# Nanobody replacements against a Microbulbifer DUF2383 protein

The target is a DUF2383 domain-containing protein from Microbulbifer, possibly represented here by a single domain. Its site is mostly helical, with some loop residues, and mixes charged side chains, many of them acidic, with hydrophobic ones.

Target sequence: MTLMRSDRQVALRDLHLAMQESADLYQCTAEFLQDSAASKICNTLANERLRLAEQLEQEIRAEGELPSEPDRDKEAIEELQQRLETLFTEDQVAGVMGHRLEAERGMQAFLHNEDLSVLEEESSSLLAECRGAVDGAINRLVEFLGEP

Starting nanobody (VHH): EVQLQASGGGLVQAGGSLRLSCAASGRSLSNRAVAWFRQAPGKEREFVTAISAWYDITSYTDSVKGRFTISRDNAKNTVYLEMNSLKPEDTAVYYCATNGGGLYGGLSKEDNYNYWGQGTQVTVSS

Folding the sequences together gives this model.
Amino acid sequence: MTLMRSDRQVALRDLHLAMQESADLYQCTAEFLQDSAASKICNTLANERLRLAEQLEQEIRAEGELPSEPDRDKEAIEELQQRLETLFTEDQVAGVMGHRLEAERGMQAFLHNEDLSVLEEESSSLLAECRGAVDGAINRLVEFLGEP
Amino acid sequence: EVQLQASGGGLVQAGGSLRLSCAASGRSLSNRAVAWFRQAPGKEREFVTAISAWYDITSYTDSVKGRFTISRDNAKNTVYLEMNSLKPEDTAVYYCATNGGGLYGGLSKEDNYNYWGQGTQVTVSS
Repeated sequence: MTLMRSDRQVALRDLHLAMQESADLYQCTAEFLQDSAASKICNTLANERLRLAEQLEQEIRAEGELPSEPDRDKEAIEELQQRLETLFTEDQVAGVMGHRLEAERGMQAFLHNEDLSVLEEESSSLLAECRGAVDGAINRLVEFLGEP
Repeated sequence: EVQLQASGGGLVQAGGSLRLSCAASGRSLSNRAVAWFRQAPGKEREFVTAISAWYDITSYTDSVKGRFTISRDNAKNTVYLEMNSLKPEDTAVYYCATNGGGLYGGLSKEDNYNYWGQGTQVTVSS
């Protein structure tokens, strides 16, 4: 590895990429599903994740770096849609939204990794906003799926 | 912190096969993208293949499509690269890399990966 970054710079970039990817996956899920209630939830969550990503971009720039811009790779988007079609042939809405719930639970665990603890010193408010957004998404998805 | 160990390289005749492993310690590779990059002598490091954090979306550089296969085994915390129909042009040091979490787009961008393993040498003779 030839690029030298501080622990804070790595953490900001990791969190930024996580928020951007979450937004992209929610947008792709909304487009895949033909259910207006599920699509509305996914689009709302996508927009929330984009706003958090924009805030992280500002902090990355304040560190003297340029944020990574994930170009939506057309091939990757098409492969995502094909994978969803292959994996969820029955009860697509419940299946896909359940998978999104498991993804948010993984994100919740990621947001509490020691790798991000450096952000609690100078970016604690933004990290807390990310954690709150993920907690809210989990609650919303659990309610949608009718899980206890 | 995640620590990656690339292994499985060696010397092989053209047309042969090798399987590379990228094993992680310290942190799980679950929900992380993993990529393979390679650097041939006198050349810049280039993207080979990656597997996304979610749904195991795969991406391959054109020169390896149909010959190389990336796969993930979360139970073993390991990503594999199966290389078939090897050519002398595949000779390089192969590096595996991962990120902090997420990523399905931009899989070929080196800057999206902050954690890199030591390389493993692959040499393909005529």

Every structure and change in binding here is computed, and none is measured. Numbering runs sequentially along each chain, with no antibody scheme. Each mutant carries replacements in the binder and is compared with the template, the best design so far, from which it is made.

## CDR3 and CDR1 around target E21 and D115

Predicted binding verdict for G102R/L103R: much worsened. In the template's CDR3, G102 grazes target E21 and L103 hydrogen-bonds to it through the backbone. Arginines might seem suited to a glutamate, but the mutant has no reliable pose. Two long side chains may crowd a loop that approaches with its main chain.

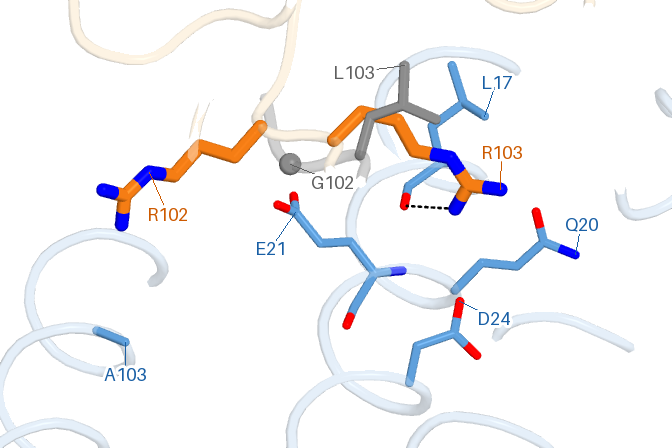
G102R/L103R with target L17, Q20, E21 and D24, showing old side chains in gray, new ones in orange and target residues in blue. Each close-up shows one of several predicted models, with close polar atoms joined by dashes; the discussion ignores those that don't recur across predictions.

With R27Y/T58V/L103E in place, predicted binding falls. Binder R27 in CDR1 gives up the charge behind its salt bridge to target D115, while T58 in CDR2 has only a glancing contact with target E79 to lose. L103E could bring an acid against target E21. Both charge changes look unfavorable, though the mutant's placement is too uncertain to confirm this.

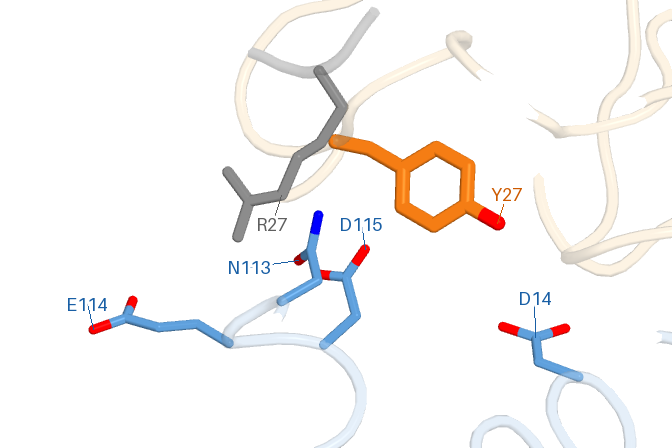
R27Y with target D14, N113, E114 and D115.

## CDR2 and the later part of CDR3

Per the model, binding after W54Y/N112E moves downward from the template. Beforehand, binder W54 rests on target L25 and A103, and binder N112 on target L17. No dependable pose emerges afterward, so the contacts do not explain the loss.

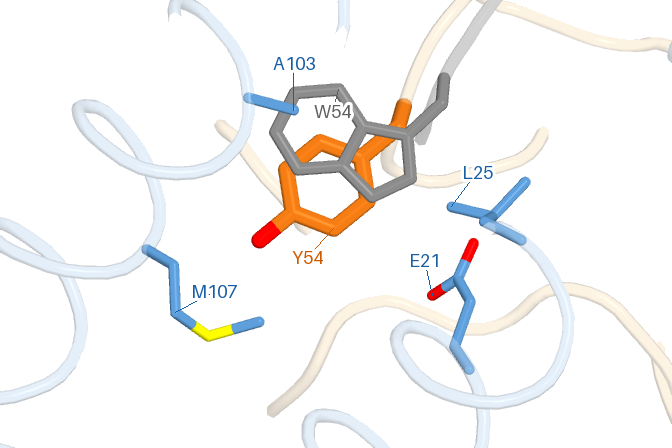
W54Y with target E21, L25, A103 and M107.

Our model estimates that K109W/N112H greatly diminishes binding. The template's K109 lies against target D71 and hydrogen-bonds to the backbone of target E69. Tryptophan removes a flexible, positive partner for this acidic loop, a plausible cost. Histidine also changes the residue facing target L17, and without a trustworthy pose neither effect can be traced.

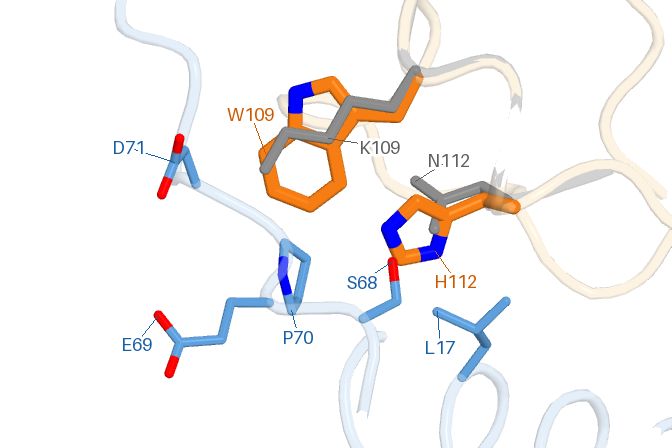
K109W/N112H overlaid on the template pose, with target L17, E69 and D71.

Computed binding verdict for G106A/N114R: worsened. In the template, G106 skims target D71, while N114 hydrogen-bonds to target R5 and D14 and leans on V10. The mutant cannot be placed with confidence. Alanine may restrict the loop, and arginine may be repelled by target R5.

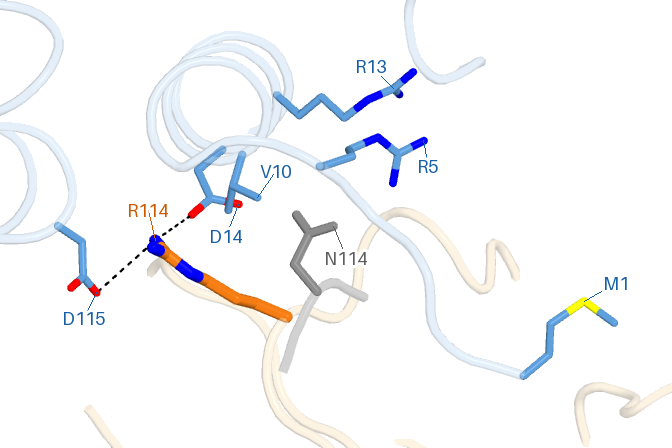
N114R with target R5, V10, R13 and D14.

## The patches at target F110, V10 and D71

With N31F/N114H in place, predicted binding rises, and this mutant becomes the template. Binder N31 scarcely reaches target G106, whereas F31 settles against both G106 and F110 of the target, a nonpolar surface suited to an aromatic ring. Binder H114 drops the asparagine's hydrogen bonds and lies against target R5 and V10.

The pose also shifts: binder W54 gains target G106 and M107, and binder D111 loses its salt bridge to target R5. Added packing may outweigh the lost polar bonds, but neither replacement can be credited alone.

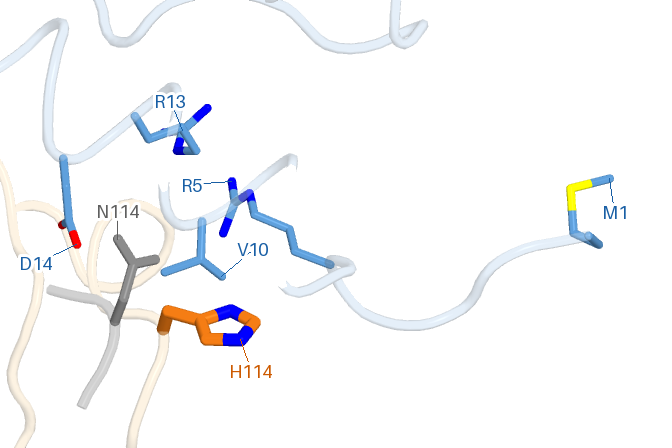
N114H with target R5, V10, R13 and D14.

Per the model, binding after K109E/Y115F moves sharply downward. The template's K109 sits against target D71, and its Y115 only brushes target V10. The mutant yields no credible pose. Putting a negative charge beside an aspartate seems the likelier problem, and this fits the earlier loss when that lysine is removed.

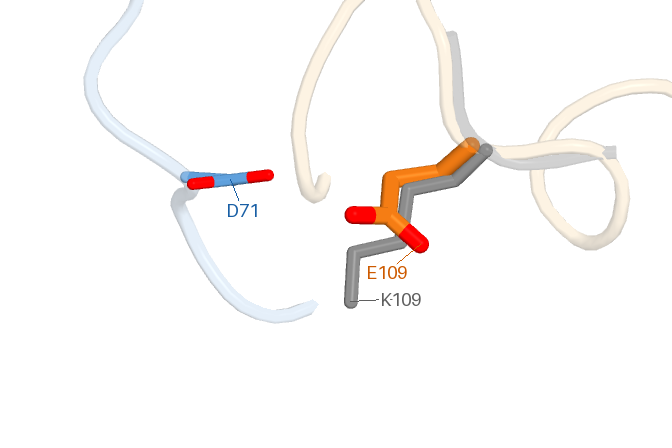
K109E overlaid on the template pose, with target D71.

## The helical face around target D24 and L25

Our model estimates that Y55F/L103F/Y104W diminishes binding. Binder F55 loses the tyrosine's hydrogen bond to target R100 but spreads over more of the target, including L80 and L87. Binder F103 trades the backbone bond to target E21 for contact with L17. Binder W104 keeps target D24 and I77, adds several neighbors and makes its own backbone bond to E21.

In the shifted pose, binder N99 loses its hydrogen bond to target D14, and binder H114 leaves target R5. The larger rings may gain local contact at the expense of fit elsewhere.

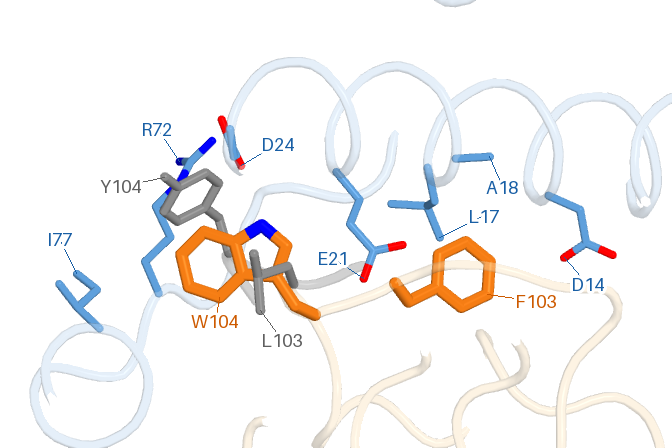
L103F/Y104W with target L17, E21, D24, R72 and I77, the old binder overlaid on the new pose.

Predicted binding verdict for R27L/Y55W/G106P: much worsened. Leucine cannot keep binder R27's salt bridge to target D115, and tryptophan enlarges a residue that touches target L25 and hydrogen-bonds to R83 and R100. Proline constrains the binder's backbone near target D71. Any of these could contribute, and the mutant's pose is unresolved.

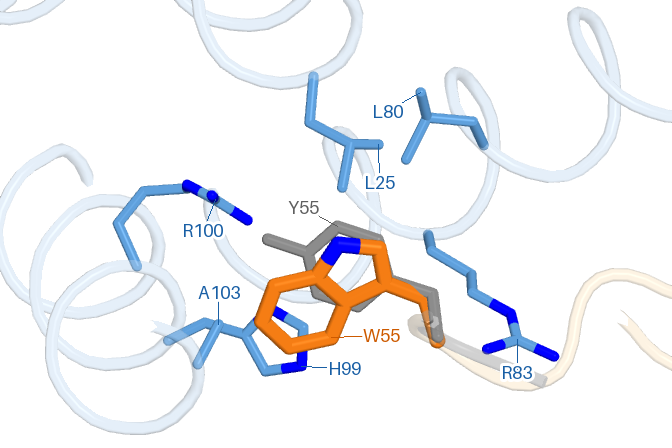
Y55W overlaid on the template pose, with target L25, L80, R83 and R100.

With G105R in place, predicted binding rises, and the arginine joins the template. Binder G105 hardly meets target D71. R105 forms a salt bridge with target D24, bonds through its backbone to E21, and lies along the target's D71, D73 and I77. The pose adjusts, giving binder W54 a hydrogen bond to target E21, while binder N99 loses its bond to target D14.

Here the gain belongs to a single replacement. A long, positive side chain probably fills vacant space while complementing the surrounding acids.

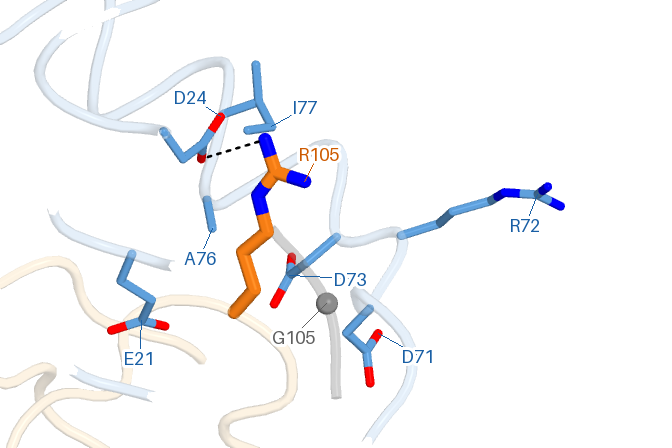
G105R with target E21, D24, D71, D73 and I77.

## CDR1 at target D115 and CDR3 along the target loop

Per the model, binding after R32Y/L103G/S108R moves downward. Binder Y32 exchanges the arginine's salt bridge to target D115 for packing on F110 and hydrogen bonds to N113 and D115. Binder R108 pairs with target D73, where serine has no stable contact.

Binder G103 keeps the backbone bond to target E21 but loses L17, and the shifted pose costs binder W54 its bond to E21. Losing the leucine may loosen CDR3 enough to outweigh the new contacts.

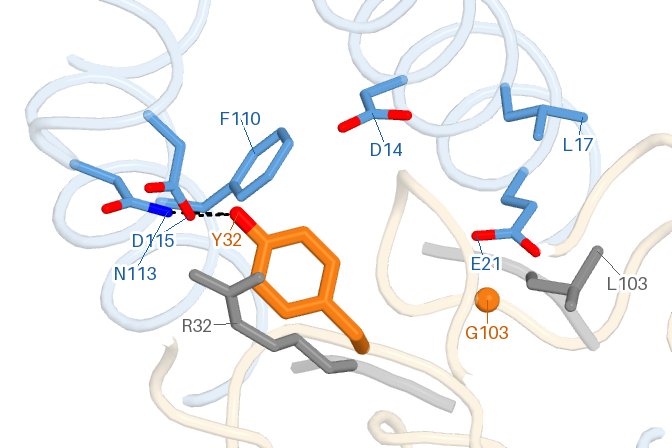
R32Y/L103G with target L17, E21, F110, N113 and D115.

Our model estimates that R32Y/I57Q/R105L boosts binding, and all three replacements carry forward. Binder Y32 makes the same contacts as in the previous mutant, suggesting that its companions account for that loss. Binder Q57 covers target A76, E79 and L80, just as isoleucine does.

Binder L105 surrenders the salt bridge to target D24, keeps the backbone bond to E21, and nestles among target L17, Q20, E21, P70 and R72. Filling this space may therefore matter more than charge. As the pose moves, binder R27 gains a salt bridge to target D14, and binder F31 trades target G106 for A109 and N113.

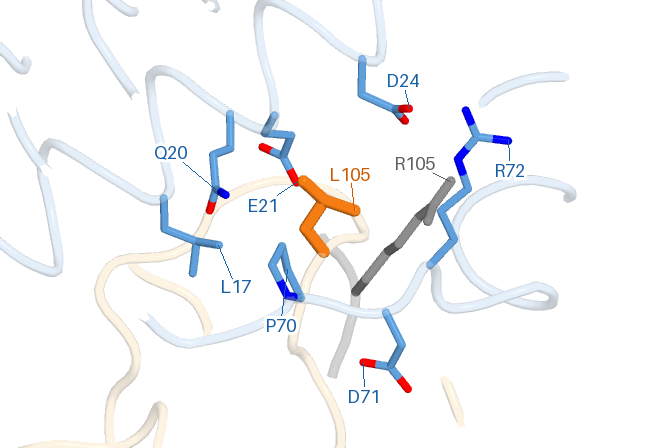
R105L with target L17, Q20, E21, D24, P70 and R72.

Computed binding verdict for Y32R/S59L: much worsened. Binder R32 regains its salt bridge to target D115 but loses F110 and N113. Binder L59 cannot make serine's hydrogen bond to target D73 and only grazes E79. The shifted pose also breaks the bridge from binder R27 to target D14 and the backbone bond from binder T58 to target E79, so the damage appears spread across CDR1 and CDR2.

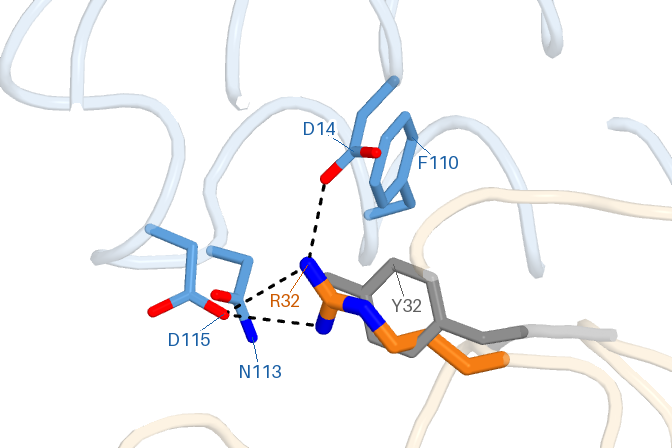
Y32R with target D14, F110, N113 and D115.

With W54R/L105R/N112E in place, predicted binding rises, making this the template. Binder W54's contact with target G106 gives way to R54, which forms a salt bridge with target E21 and lies on A18 and M107. Arginine plausibly suits this spot by offering both a charged tip and a nonpolar stem.

Binder R105 retains the leucine's contacts with target L17, Q20 and P70, reaches H16, and hydrogen-bonds to Q20 and the backbones of S68 and D71. Binder E112, like the asparagine, stays at the margin near target S68. Binder Y104 loses hydrogen bonds to target E21 and D24. The arginines look like the source of the gain, but neither is tested alone here.

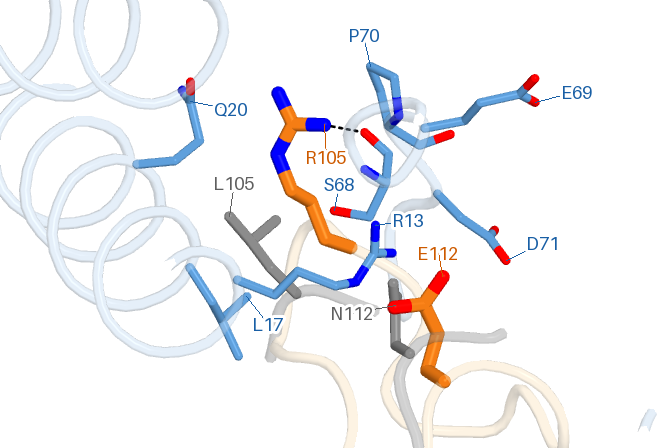
L105R/N112E with target R13, L17, Q20, S68, P70 and D71.

## Side chains facing target D24, D73 and D115

Per the model, binding after G102R/Y104N moves steeply downward. The template's G102 lightly touches target L17, E21 and D71, while its Y104 rests on target D24, R72 and I77 and pairs backbones with D71. No reliable pose is found for the mutant. Asparagine probably cannot cover the ring's surface, and arginine may again crowd the loop.

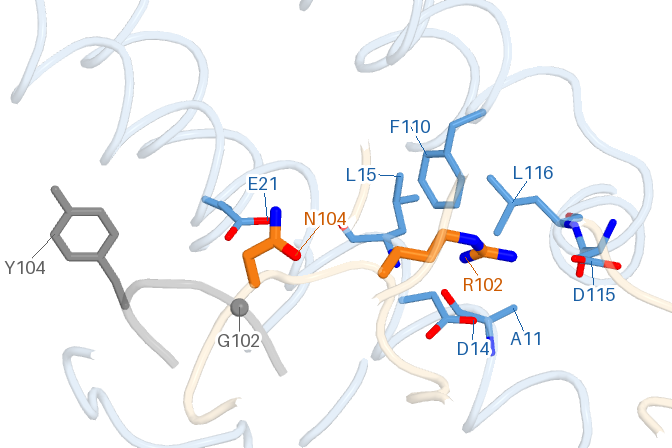
G102R/Y104N overlaid on the template pose, with target D14, E21, F110 and D115.

Our model estimates that Y32E/L107D greatly diminishes binding. In the template, Y32 lies against target D14 and F110 and hydrogen-bonds to D115, while binder L107 covers target D73. Both replacements would set acids beside acids and remove packing surface. Repulsion is a reasonable inference, although the mutant's placement is uncertain.

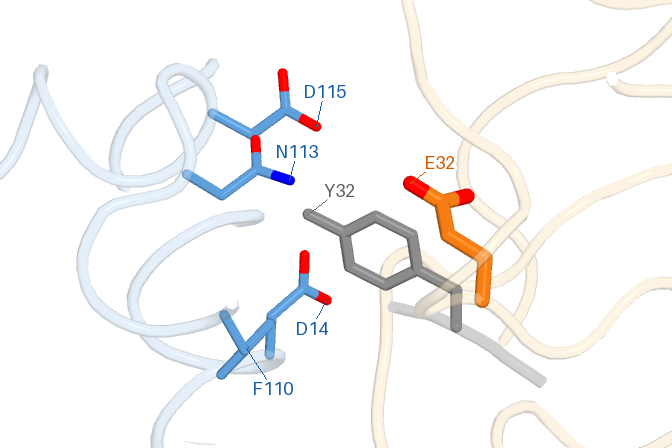
Y32E with target D14, F110, N113 and D115.

Predicted binding verdict for Q57N/Y104K/L107K: much worsened. Binder Q57 touches target E79 and L80 and bonds to the latter's backbone, whereas the shorter N57 reaches only A76. Binder K104 makes a salt bridge with target D24 but loses the tyrosine's packing and its backbone bond to D71. Binder K107 leaves target D73 and finds no lasting partner. Complementary charge apparently cannot make up for the lost fit.

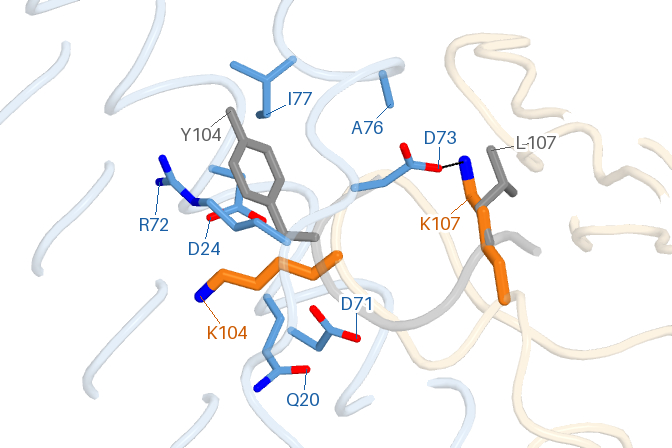
Y104K/L107K with target D24, D71, R72, D73 and I77.

## The whole interface

The best design comes from the W54R/L105R/N112E mutant and differs from the start by N31F/R32Y/W54R/I57Q/G105R/N112E/N114H. It is predicted to bind far better than the starting nanobody, with a confidently modelled interface.

Final sequence: EVQLQASGGGLVQAGGSLRLSCAASGRSLSFYAVAWFRQAPGKEREFVTAISARYDQTSYTDSVKGRFTISRDNAKNTVYLEMNSLKPEDTAVYYCATNGGGLYRGLSKEDEYHYWGQGTQVTVSS

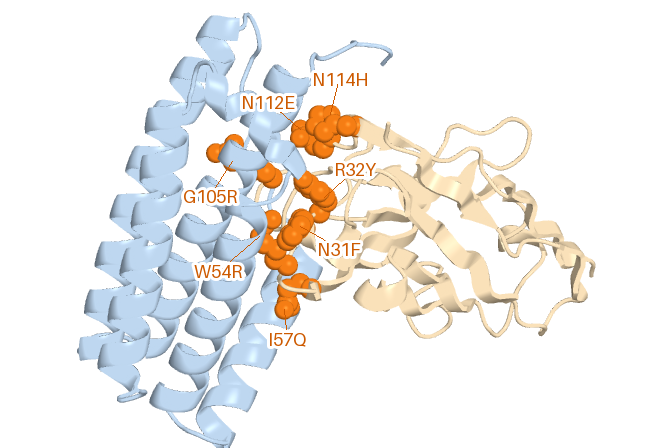
The final complex, with the target in pale blue, the binder in pale orange and side chains that differ from the start as orange spheres.

The predictions favor a CDR3 whose backbone pairs with target D71 and D73. Its side chains supply the fit: hydrophobic L103 on target A76 and L80, aromatic Y104 on target D24, R72 and I77, and L107 on target D73. Binder position 105 favors a sizeable side chain. Arginine there is the only individually isolated gain, and leucine also appears in an improved mutant.

Around this core, the favored design places aromatic binder residues 31 and 32 against target F110, and histidine 114 against target R5 and V10. Positive binder residues meet particular acids: R27 at target D14 and D115, R54 at target E21, and K109 at target D71. Polar binder residues 57 to 59 hydrogen-bond to target L80, E79 and D73.

The predictions disfavor mutants that enlarge binder G102 or G106, replace its Y55, L103, Y104 or L107, remove the charge of R27 or K109, or put an acid at position 32. These warnings all rest on combined replacements. Overall, the model favors positive charge against this acidic site where the packing and backbone pairing are preserved.